The target was the hemin import ATP-binding protein HmuV.

Target sequence: MTLLSVDSLSVRLRTRPVLSDVSFSVGPRECVGLIGPNGAGKTTLLRAILGLVPHSGHSSLAALPPRDRGRAAAWMPQARDIAWPVSVETLVALGRTPHLSGLQGISAADRAHVDAALDTMGLDALRHRTATRLSGGEQAMVLIARALAQDTPLLMADEPIAGLDPANQISTMEVFAGLAKEGRAVIVSIHDLGLAARHCTRLILLGDGGIAADGPPDAVLTPDNLARIFHVSAHYAHTPQGPVFQPLEVTR

Starting binder sequence: DKEEKFVKRLLKLYIRIMQKARVFFLPFEFDKAIKKAFKALRKSGGKDIEEIVKEVKKALLKLAKKYQ

This is the structural model for those sequences.
Amino acid sequence: MTLLSVDSLSVRLRTRPVLSDVSFSVGPRECVGLIGPNGAGKTTLLRAILGLVPHSGHSSLAALPPRDRGRAAAWMPQARDIAWPVSVETLVALGRTPHLSGLQGISAADRAHVDAALDTMGLDALRHRTATRLSGGEQAMVLIARALAQDTPLLMADEPIAGLDPANQISTMEVFAGLAKEGRAVIVSIHDLGLAARHCTRLILLGDGGIAADGPPDAVLTPDNLARIFHVSAHYAHTPQGPVFQPLEVTR
Amino acid sequence: DKEEKFVKRLLKLYIRIMQKARVFFLPFEFDKAIKKAFKALRKSGGKDIEEIVKEVKKALLKLAKKYQ
Repeated sequence: MTLLSVDSLSVRLRTRPVLSDVSFSVGPRECVGLIGPNGAGKTTLLRAILGLVPHSGHSSLAALPPRDRGRAAAWMPQARDIAWPVSVETLVALGRTPHLSGLQGISAADRAHVDAALDTMGLDALRHRTATRLSGGEQAMVLIARALAQDTPLLMADEPIAGLDPANQISTMEVFAGLAKEGRAVIVSIHDLGLAARHCTRLILLGDGGIAADGPPDAVLTPDNLARIFHVSAHYAHTPQGPVFQPLEVTR
Repeated sequence: DKEEKFVKRLLKLYIRIMQKARVFFLPFEFDKAIKKAFKALRKSGGKDIEEIVKEVKKALLKLAKKYQ
């Protein structure tokens, strides 16, 4: 079963190619880490897949009618400002909008999804607080919960853990890995290659205007790929506590 | 209090537009227009609430049409 297919996708910014001939597919139970240096096109790829950026080639999500896209994928862009001065539970409930009926308001099923999302993100104690008054880390968790409440087969997120403290980074990646274990798919752009190696089932490395590597973390985080694409050497080892990854030196 | 009534009014408007346009998939793209509306409300001290609502409605409908 394929949840996302991307075929010969290319993107230009005015006349400049950003991505050329990108092809891959994502099935259920995958936690895909989208990695690559800044400017490699990670954000552009995610937005093109969603139909937010003009592109050539094919994205199975962009080809869906907008109504069907909202039930197929949830999207979390990099910017994480909360716009609505409403309670946390009200904000998370906005994730149910694709499921609302004109004849009925919030159903018992909708409320159950909101409750589950709040619990998953550790927000029950904050559910009545005004979301705009929370700390930046707490607001990030609320926005993830809104996306979870949408209850889609695919979740796509652009740098969702950037700027979070270590505990929230790990907890968030564990949530994403857990969604994959439950049968969903996740695509997350991520700079922390160690967390990517520990939590993602697959990595897609962007470089040279396209996909430089695609596979399990061990197949992608090779010395050659790290030197060629990231210009670094690294320590990458498997321990009883899982993989450990540490960038060491710039290799030019 | 004025902000609370404004919030309720914007939520109803937002949900109605999203359901009519069937563009449920991009709540974050619409959040920018909403944030701008609250910023304008606070800057004006509530003096221009009807104009702010009108401009927000226009922005939300334009975004909804763009992504249909």

All structures, and all verdicts on whether a mutation helped or hurt binding, were computed rather than measured.

## Mutant 1: Tyr14Trp/Met18Leu

The model's output for Tyr14Trp/Met18Leu was greatly impaired binding relative to the starting design, which served as the baseline. Both positions lay in the binder's first helix. Trp14 rested against target Trp84, as the tyrosine had, and Leu18 settled onto target Thr97, which the methionine had only grazed.

Elsewhere, binder Val7 reached target Val86, but binder Arg22, Leu26 and Asp31 lost their packing against target Arg67, Leu52 and Ala83, respectively. The bulkier indole may have shifted the binder, although this pair could not show which mutation was responsible. Neither was kept.

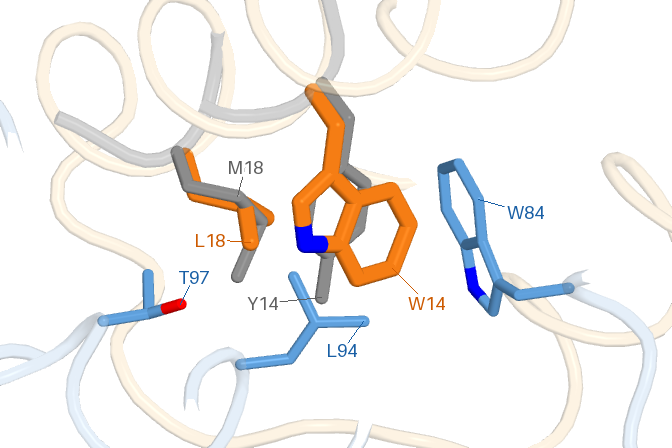
Tyr14Trp/Met18Leu near target Trp84, Leu94 and Thr97, with old side chains in gray, new ones in orange and target residues in blue. These views use one predicted model apiece and draw its polar contacts as dashes; the text counts only contacts that most of the models share.

## Mutant 2: Arg22Gly/Phe38Val

The binder with Arg22Gly/Phe38Val was predicted to underperform the baseline by a wide margin. Binder Arg22, in the loop after the first helix, had lain against target Arg67 and shared a backbone hydrogen bond with it, whereas glycine scarcely reached it. In the second helix, binder Phe38 had covered target Pro85, while the shorter valine only brushed Pro85 and Ala83.

Binder Leu10, Leu26 and Asp31 also lost packing, though Val7 gained contact with target Trp84. Aromatic rings stack well on proline, so losing that pairing was a plausible cost, but the effects of the two mutations were not separated here. The baseline stood.

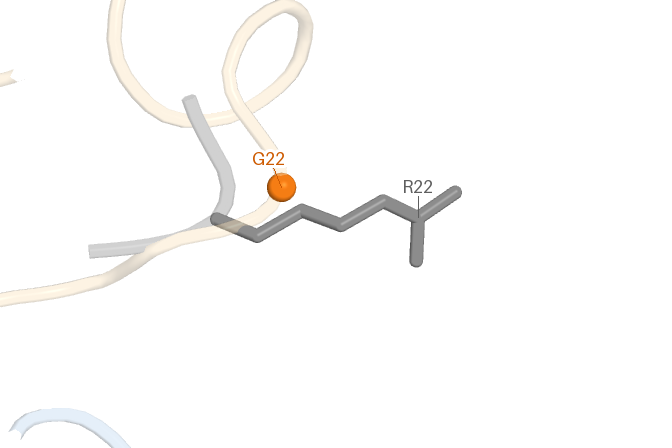
Arg22Gly, with the old binder laid onto the new pose and no target residue close enough to draw.

## Mutant 3: Val7Tyr/Phe24Trp

Val7Tyr/Phe24Trp left the design a weaker binder in the prediction. In the first helix, binder position 7 exchanged its contact with target Pro85 for Trp84, Val86 and Thr90. In the loop, binder Trp24 held on to target Thr97 and Pro98 but lacked the phenylalanine's contact with Arg67.

Binder Leu10 and Tyr14 both came off target Trp84, and binder Phe25 came off target Leu50. The larger rings seemed to make room for themselves at their neighbors' expense, and the pair was dropped.

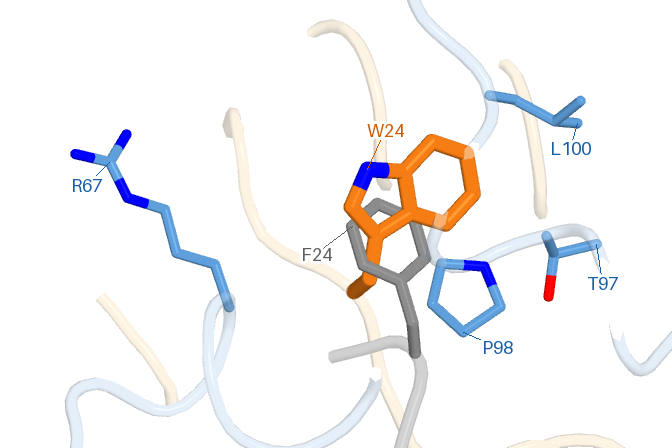
Phe24Trp beside target Arg67, Thr97, Pro98 and Leu100.

## Mutant 4: Arg42Phe

Assessed for binding to the target, the Arg42Phe variant was computed to bind less strongly than the baseline. Binder Arg42, in the second helix, had made only glancing contact with target Pro85, and phenylalanine found no lasting partner. Binder Arg22 also ceased to hold its charge near target Arg67, which would hardly be expected to hurt. The contacts did not explain the decline, and Arg42 was retained.

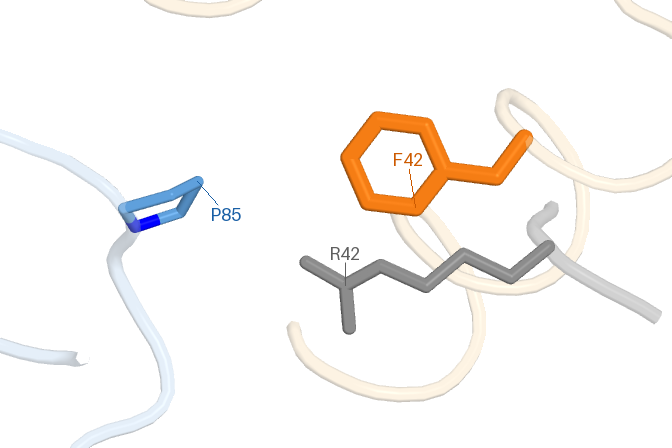
Arg42Phe with target Pro85.

## Mutant 5: Phe28Ala

My guess from the modelling was that Phe28Ala left binding about unchanged. Binder Phe28, early in the second helix, had leaned on target Pro77, while alanine merely skimmed target Ala79. Removing the ring at so little cost suggested that it contributed little in this design. The mutation was not carried forward.

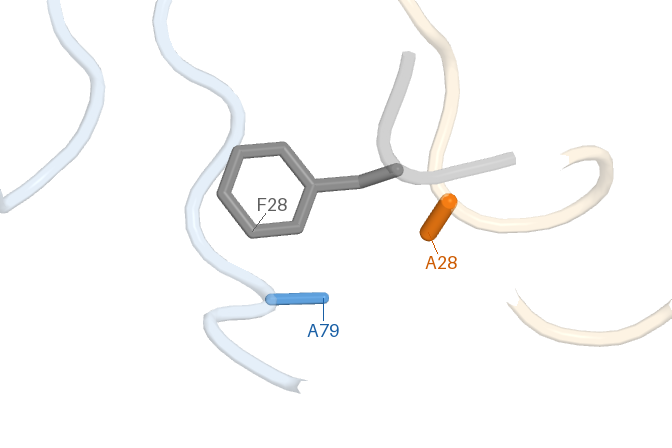
Phe28Ala near target Ala79, with the old binder laid onto the new pose.

## Mutant 6: Phe24Ile/Phe38Tyr

The Phe24Ile/Phe38Tyr variant was expected to bind the target far less avidly than the baseline. Binder Phe24 had sat against target Arg67, Thr97 and Pro98, and binder Phe38 against target Pro85. The mutant could not be placed reliably on the target, so there were no new contacts to compare.

A branched isoleucine might have fitted the loop poorly, or the tyrosine hydroxyl might have been buried without a partner, but both ideas remained conjecture. The phenylalanines stayed.

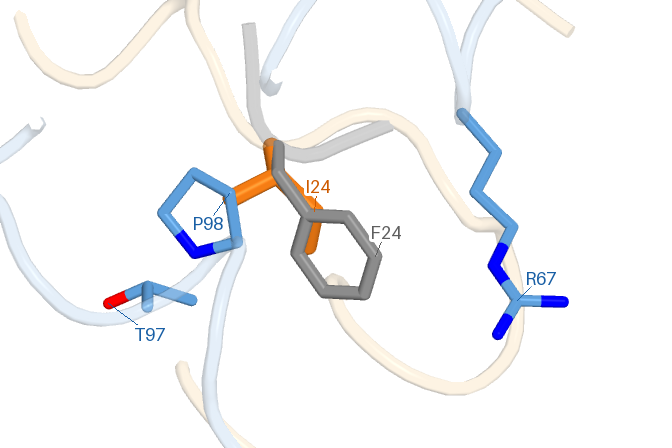
Phe24Ile with target Arg67, Thr97 and Pro98.

## Mutant 7: Leu11Ser/Gln68Glu

For Leu11Ser/Gln68Glu, the model reported severely impaired binding. Binder Leu11, in the first helix, had bridged target Trp84 and Leu94, while Gln68, at the binder's C terminus, had hardly met target Pro66. Again, no trustworthy arrangement of the complex emerged.

Putting a small polar serine against a hydrophobic patch seemed the likelier cause, although the added negative charge was not tested separately. Both mutations were discarded.

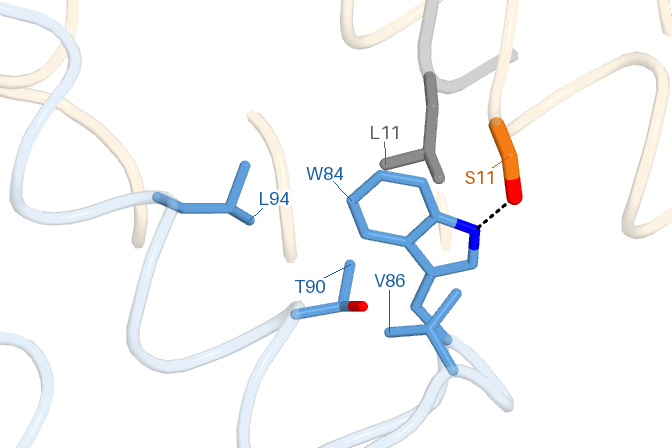
Leu11Ser among target Trp84, Val86, Thr90 and Leu94.

## Mutant 8: Arg22Gly

With Arg22Gly alone, the binder was predicted to outbind the baseline. Binder Arg22 had offered packing and a backbone hydrogen bond to target Arg67, but had also brought two positive charges together. Glycine made only faint contact with target Pro66 and Arg67. Relief of that repulsion, or greater freedom in the loop, could have accounted for the gain.

The improvement came even though binder Phe28 left target Pro77 and binder Asp31 lost its hydrogen bond to target Trp84 and its salt bridge to target Arg146. It also pointed to Phe38Val as the probable liability in mutant 2. Arg22Gly became part of the baseline.

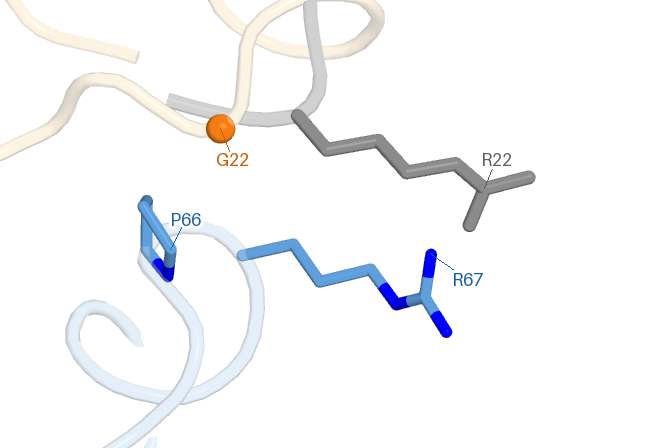
Arg22Gly next to target Pro66 and Arg67.

## Mutant 9: Phe25Glu

Phe25Glu made the design a much weaker binder in the calculation. From the binder's loop, Phe25 had nestled among target Leu50, Leu52, Arg69, Ala73 and Trp75. Glutamate retained only Trp75, adding a backbone hydrogen bond to it. Binder Ile15 gained target Thr97, while binder Phe24 lost target Arg67.

Despite its arginine, this largely nonpolar site appeared to suit a ring much better than a carboxylate, which is costly to strip of water. Phe25 was retained.

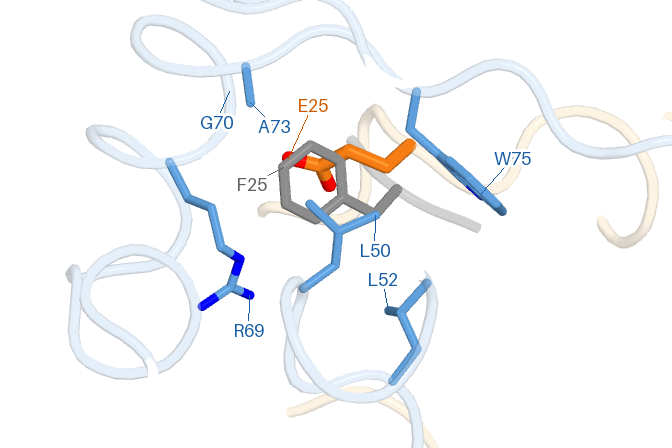
Phe25Glu among target Leu50, Leu52, Arg69, Gly70, Ala73 and Trp75.

## Mutant 10: Lys57Glu

When binding was assessed for the Lys57Glu variant, it was predicted to be weaker than the baseline's. Position 57 lay in the binder's third helix, where neither side chain engaged the target consistently, so the contacts offered no explanation. Reversing the charge might have affected the binder's own fold or its longer-range electrostatics. The mutation was set aside.

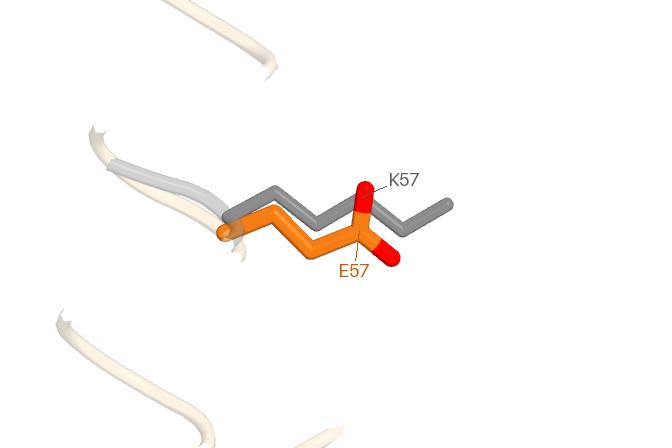
Lys57Glu, with no target residue near enough to show.

## Mutant 11: Phe28Val

My reading of the prediction was that Phe28Val made little difference to binding. In this baseline, binder Phe28 lay against target Ala79, and valine touched both Ala79 and Pro77. Together with the earlier alanine, this suggested that the position tolerated nonpolar side chains of quite different sizes. The baseline kept its phenylalanine.

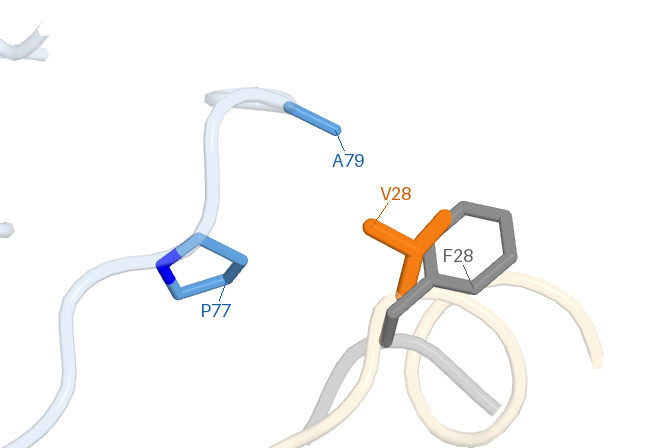
Phe28Val beside target Pro77 and Ala79.

## Mutant 12: Tyr14Met/Phe24Met

By the model's estimate, the Tyr14Met/Phe24Met variant was likely to bind far less avidly than the baseline. Binder Met14 stayed on target Trp84 and added Leu94. Binder Met24 preserved contact with target Arg67, Thr97 and Pro98 but gave up Gly70.

Binder Met18, Phe28 and Asp31 picked up interactions, yet binder Gln19 lost its hydrogen bonds to the backbone of target Thr97 and Leu100, and binder Phe25 lost target Leu50. Those losses, or the exchange of rigid rings for flexible chains, may have outweighed the gains. The pair was not adopted.

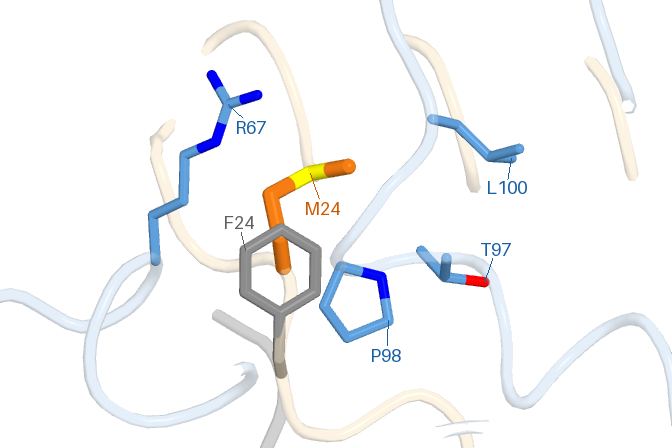
Phe24Met near target Arg67, Thr97, Pro98 and Leu100, with the old binder laid onto the new pose.

## Mutant 13: Met18Leu/Pro27Met

The model returned greatly improved binding for Met18Leu/Pro27Met. Binder Leu18 turned a marginal touch on target Thr97 into packing. At the start of the second helix, binder Pro27 had lacked a stable partner, whereas methionine reached target Leu94 and Arg146. Its long, flexible chain plausibly suited a surface formed by a leucine and the aliphatic stem of an arginine.

Binder Tyr14 gained target Leu94, binder Lys20 formed a backbone hydrogen bond to target Arg67, and binder Phe25 traded target Leu50 for Pro66. Binder Ile15 and Phe24 lost target Leu100 and Arg67, respectively. Met18Leu had also appeared in the much poorer mutant 1, and neither mutation was tried alone, so the credit belonged to the pair. Both joined Arg22Gly in the baseline.

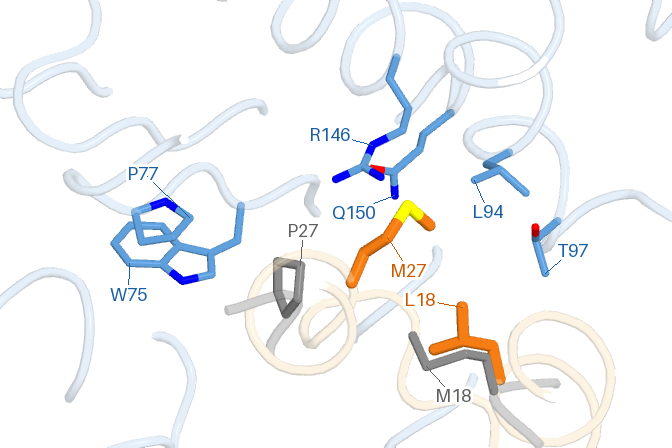
Met18Leu/Pro27Met with target Trp75, Pro77, Leu94, Thr97, Arg146 and Gln150.

## Mutant 14: Phe24Met

The binder with Phe24Met roughly matched the baseline in predicted binding. Methionine in the binder's loop preserved the ring's contacts with target Gly70, Thr97 and Pro98 and extended to Gly95 and Gln150. An aromatic residue therefore seemed unnecessary here. This cast suspicion on Tyr14Met in mutant 12, although the baseline had changed in between. Phe24 remained.

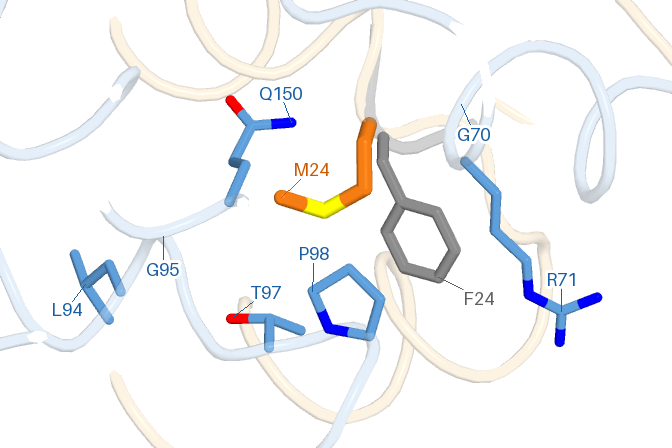
Phe24Met among target Gly70, Arg71, Leu94, Gly95, Thr97, Pro98 and Gln150.

## Mutant 15: Glu50Asp

Going by the computation, my guess was that Glu50Asp left binding essentially as it was. Neither acid had a persistent target contact from this site in the binder's third helix, and binder Phe25 gained target Gly70 without evident benefit. The result fitted a mutation that conserved charge away from the interface, and it was not kept.

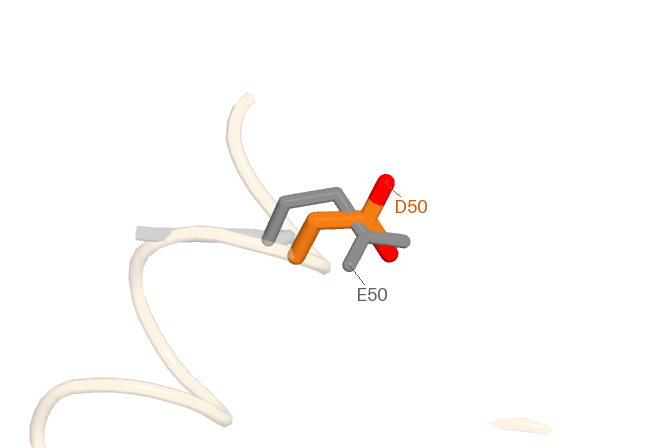
Glu50Asp, with no target residue within drawing range.

## Mutant 16: Ile34Ala

The Ile34Ala variant was predicted to bind much less avidly than the baseline. Binder Ile34, in the second helix, had spanned target Ala83 and Trp84, while alanine reached only Trp84. Binder Tyr14 also lost target Leu94.

Binder Val7 and Phe38 gained packing on target Pro85 and Ala83, respectively, and binder Gly22 formed a backbone hydrogen bond with target Arg67. These apparently could not replace the hydrophobic bulk removed beside the target's tryptophan. Ile34 was retained.

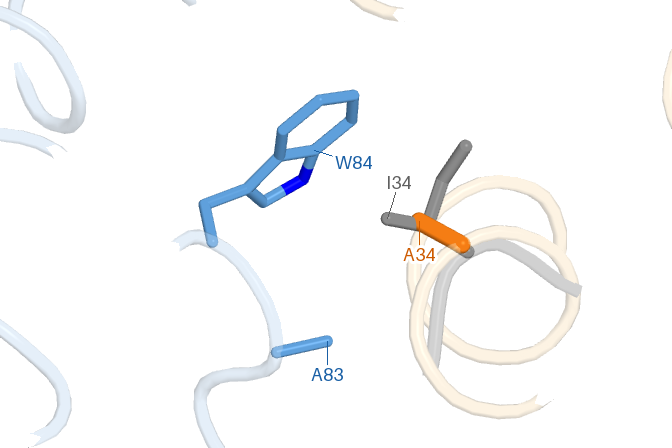
Ile34Ala beside target Ala83 and Trp84.

## The resulting design and the target's preferences

The best design was mutant 13, carrying Met18Leu/Arg22Gly/Pro27Met, and its predicted binding was far better than that of the starting binder.

Final binder sequence: DKEEKFVKRLLKLYIRILQKAGVFFLMFEFDKAIKKAFKALRKSGGKDIEEIVKEVKKALLKLAKKYQ

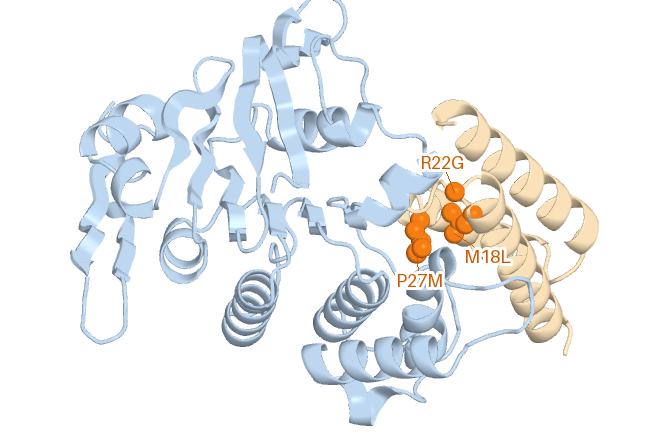
The whole final complex, with the target in pale blue, the binder in pale orange and the Met18Leu/Arg22Gly/Pro27Met positions as orange spheres.

The predictions favored substantial hydrophobic cover over target Ala83, Trp84, Pro85 and Leu94. Binder Leu10, Leu11, Tyr14 and Ile34 surrounded the tryptophan, and binder Phe38 lay on the proline. The case for a bulky nonpolar residue at position 34 rested on a single mutation, while the preferences for leucine at 11, tyrosine at 14 and phenylalanine at 38 were inferred from paired ones. Alongside this patch, binder Asp31 bonded to target Trp84 and Arg146 in the final model, and binder Lys35 formed a salt bridge with target Asp81, though neither position was varied.

Around the binder's loop, the predictions favored phenylalanine over glutamate at 25, glycine over arginine at 22 near target Arg67, and Leu18 together with Met27 against target Thr97, Leu94 and Arg146. Binder position 24 accepted phenylalanine or methionine, and position 28 accepted phenylalanine, valine or alanine.

On the same evidence, the mutations to avoid were an acid at binder position 25, truncation at 34 and, less certainly, a small polar residue at 11 or larger side chains at 7, 14 and 24. Arg42Phe and Lys57Glu also lowered predicted binding despite having little or no contact with the target. New contacts alone were a poor guide, since several mutants gained them and still fared much worse.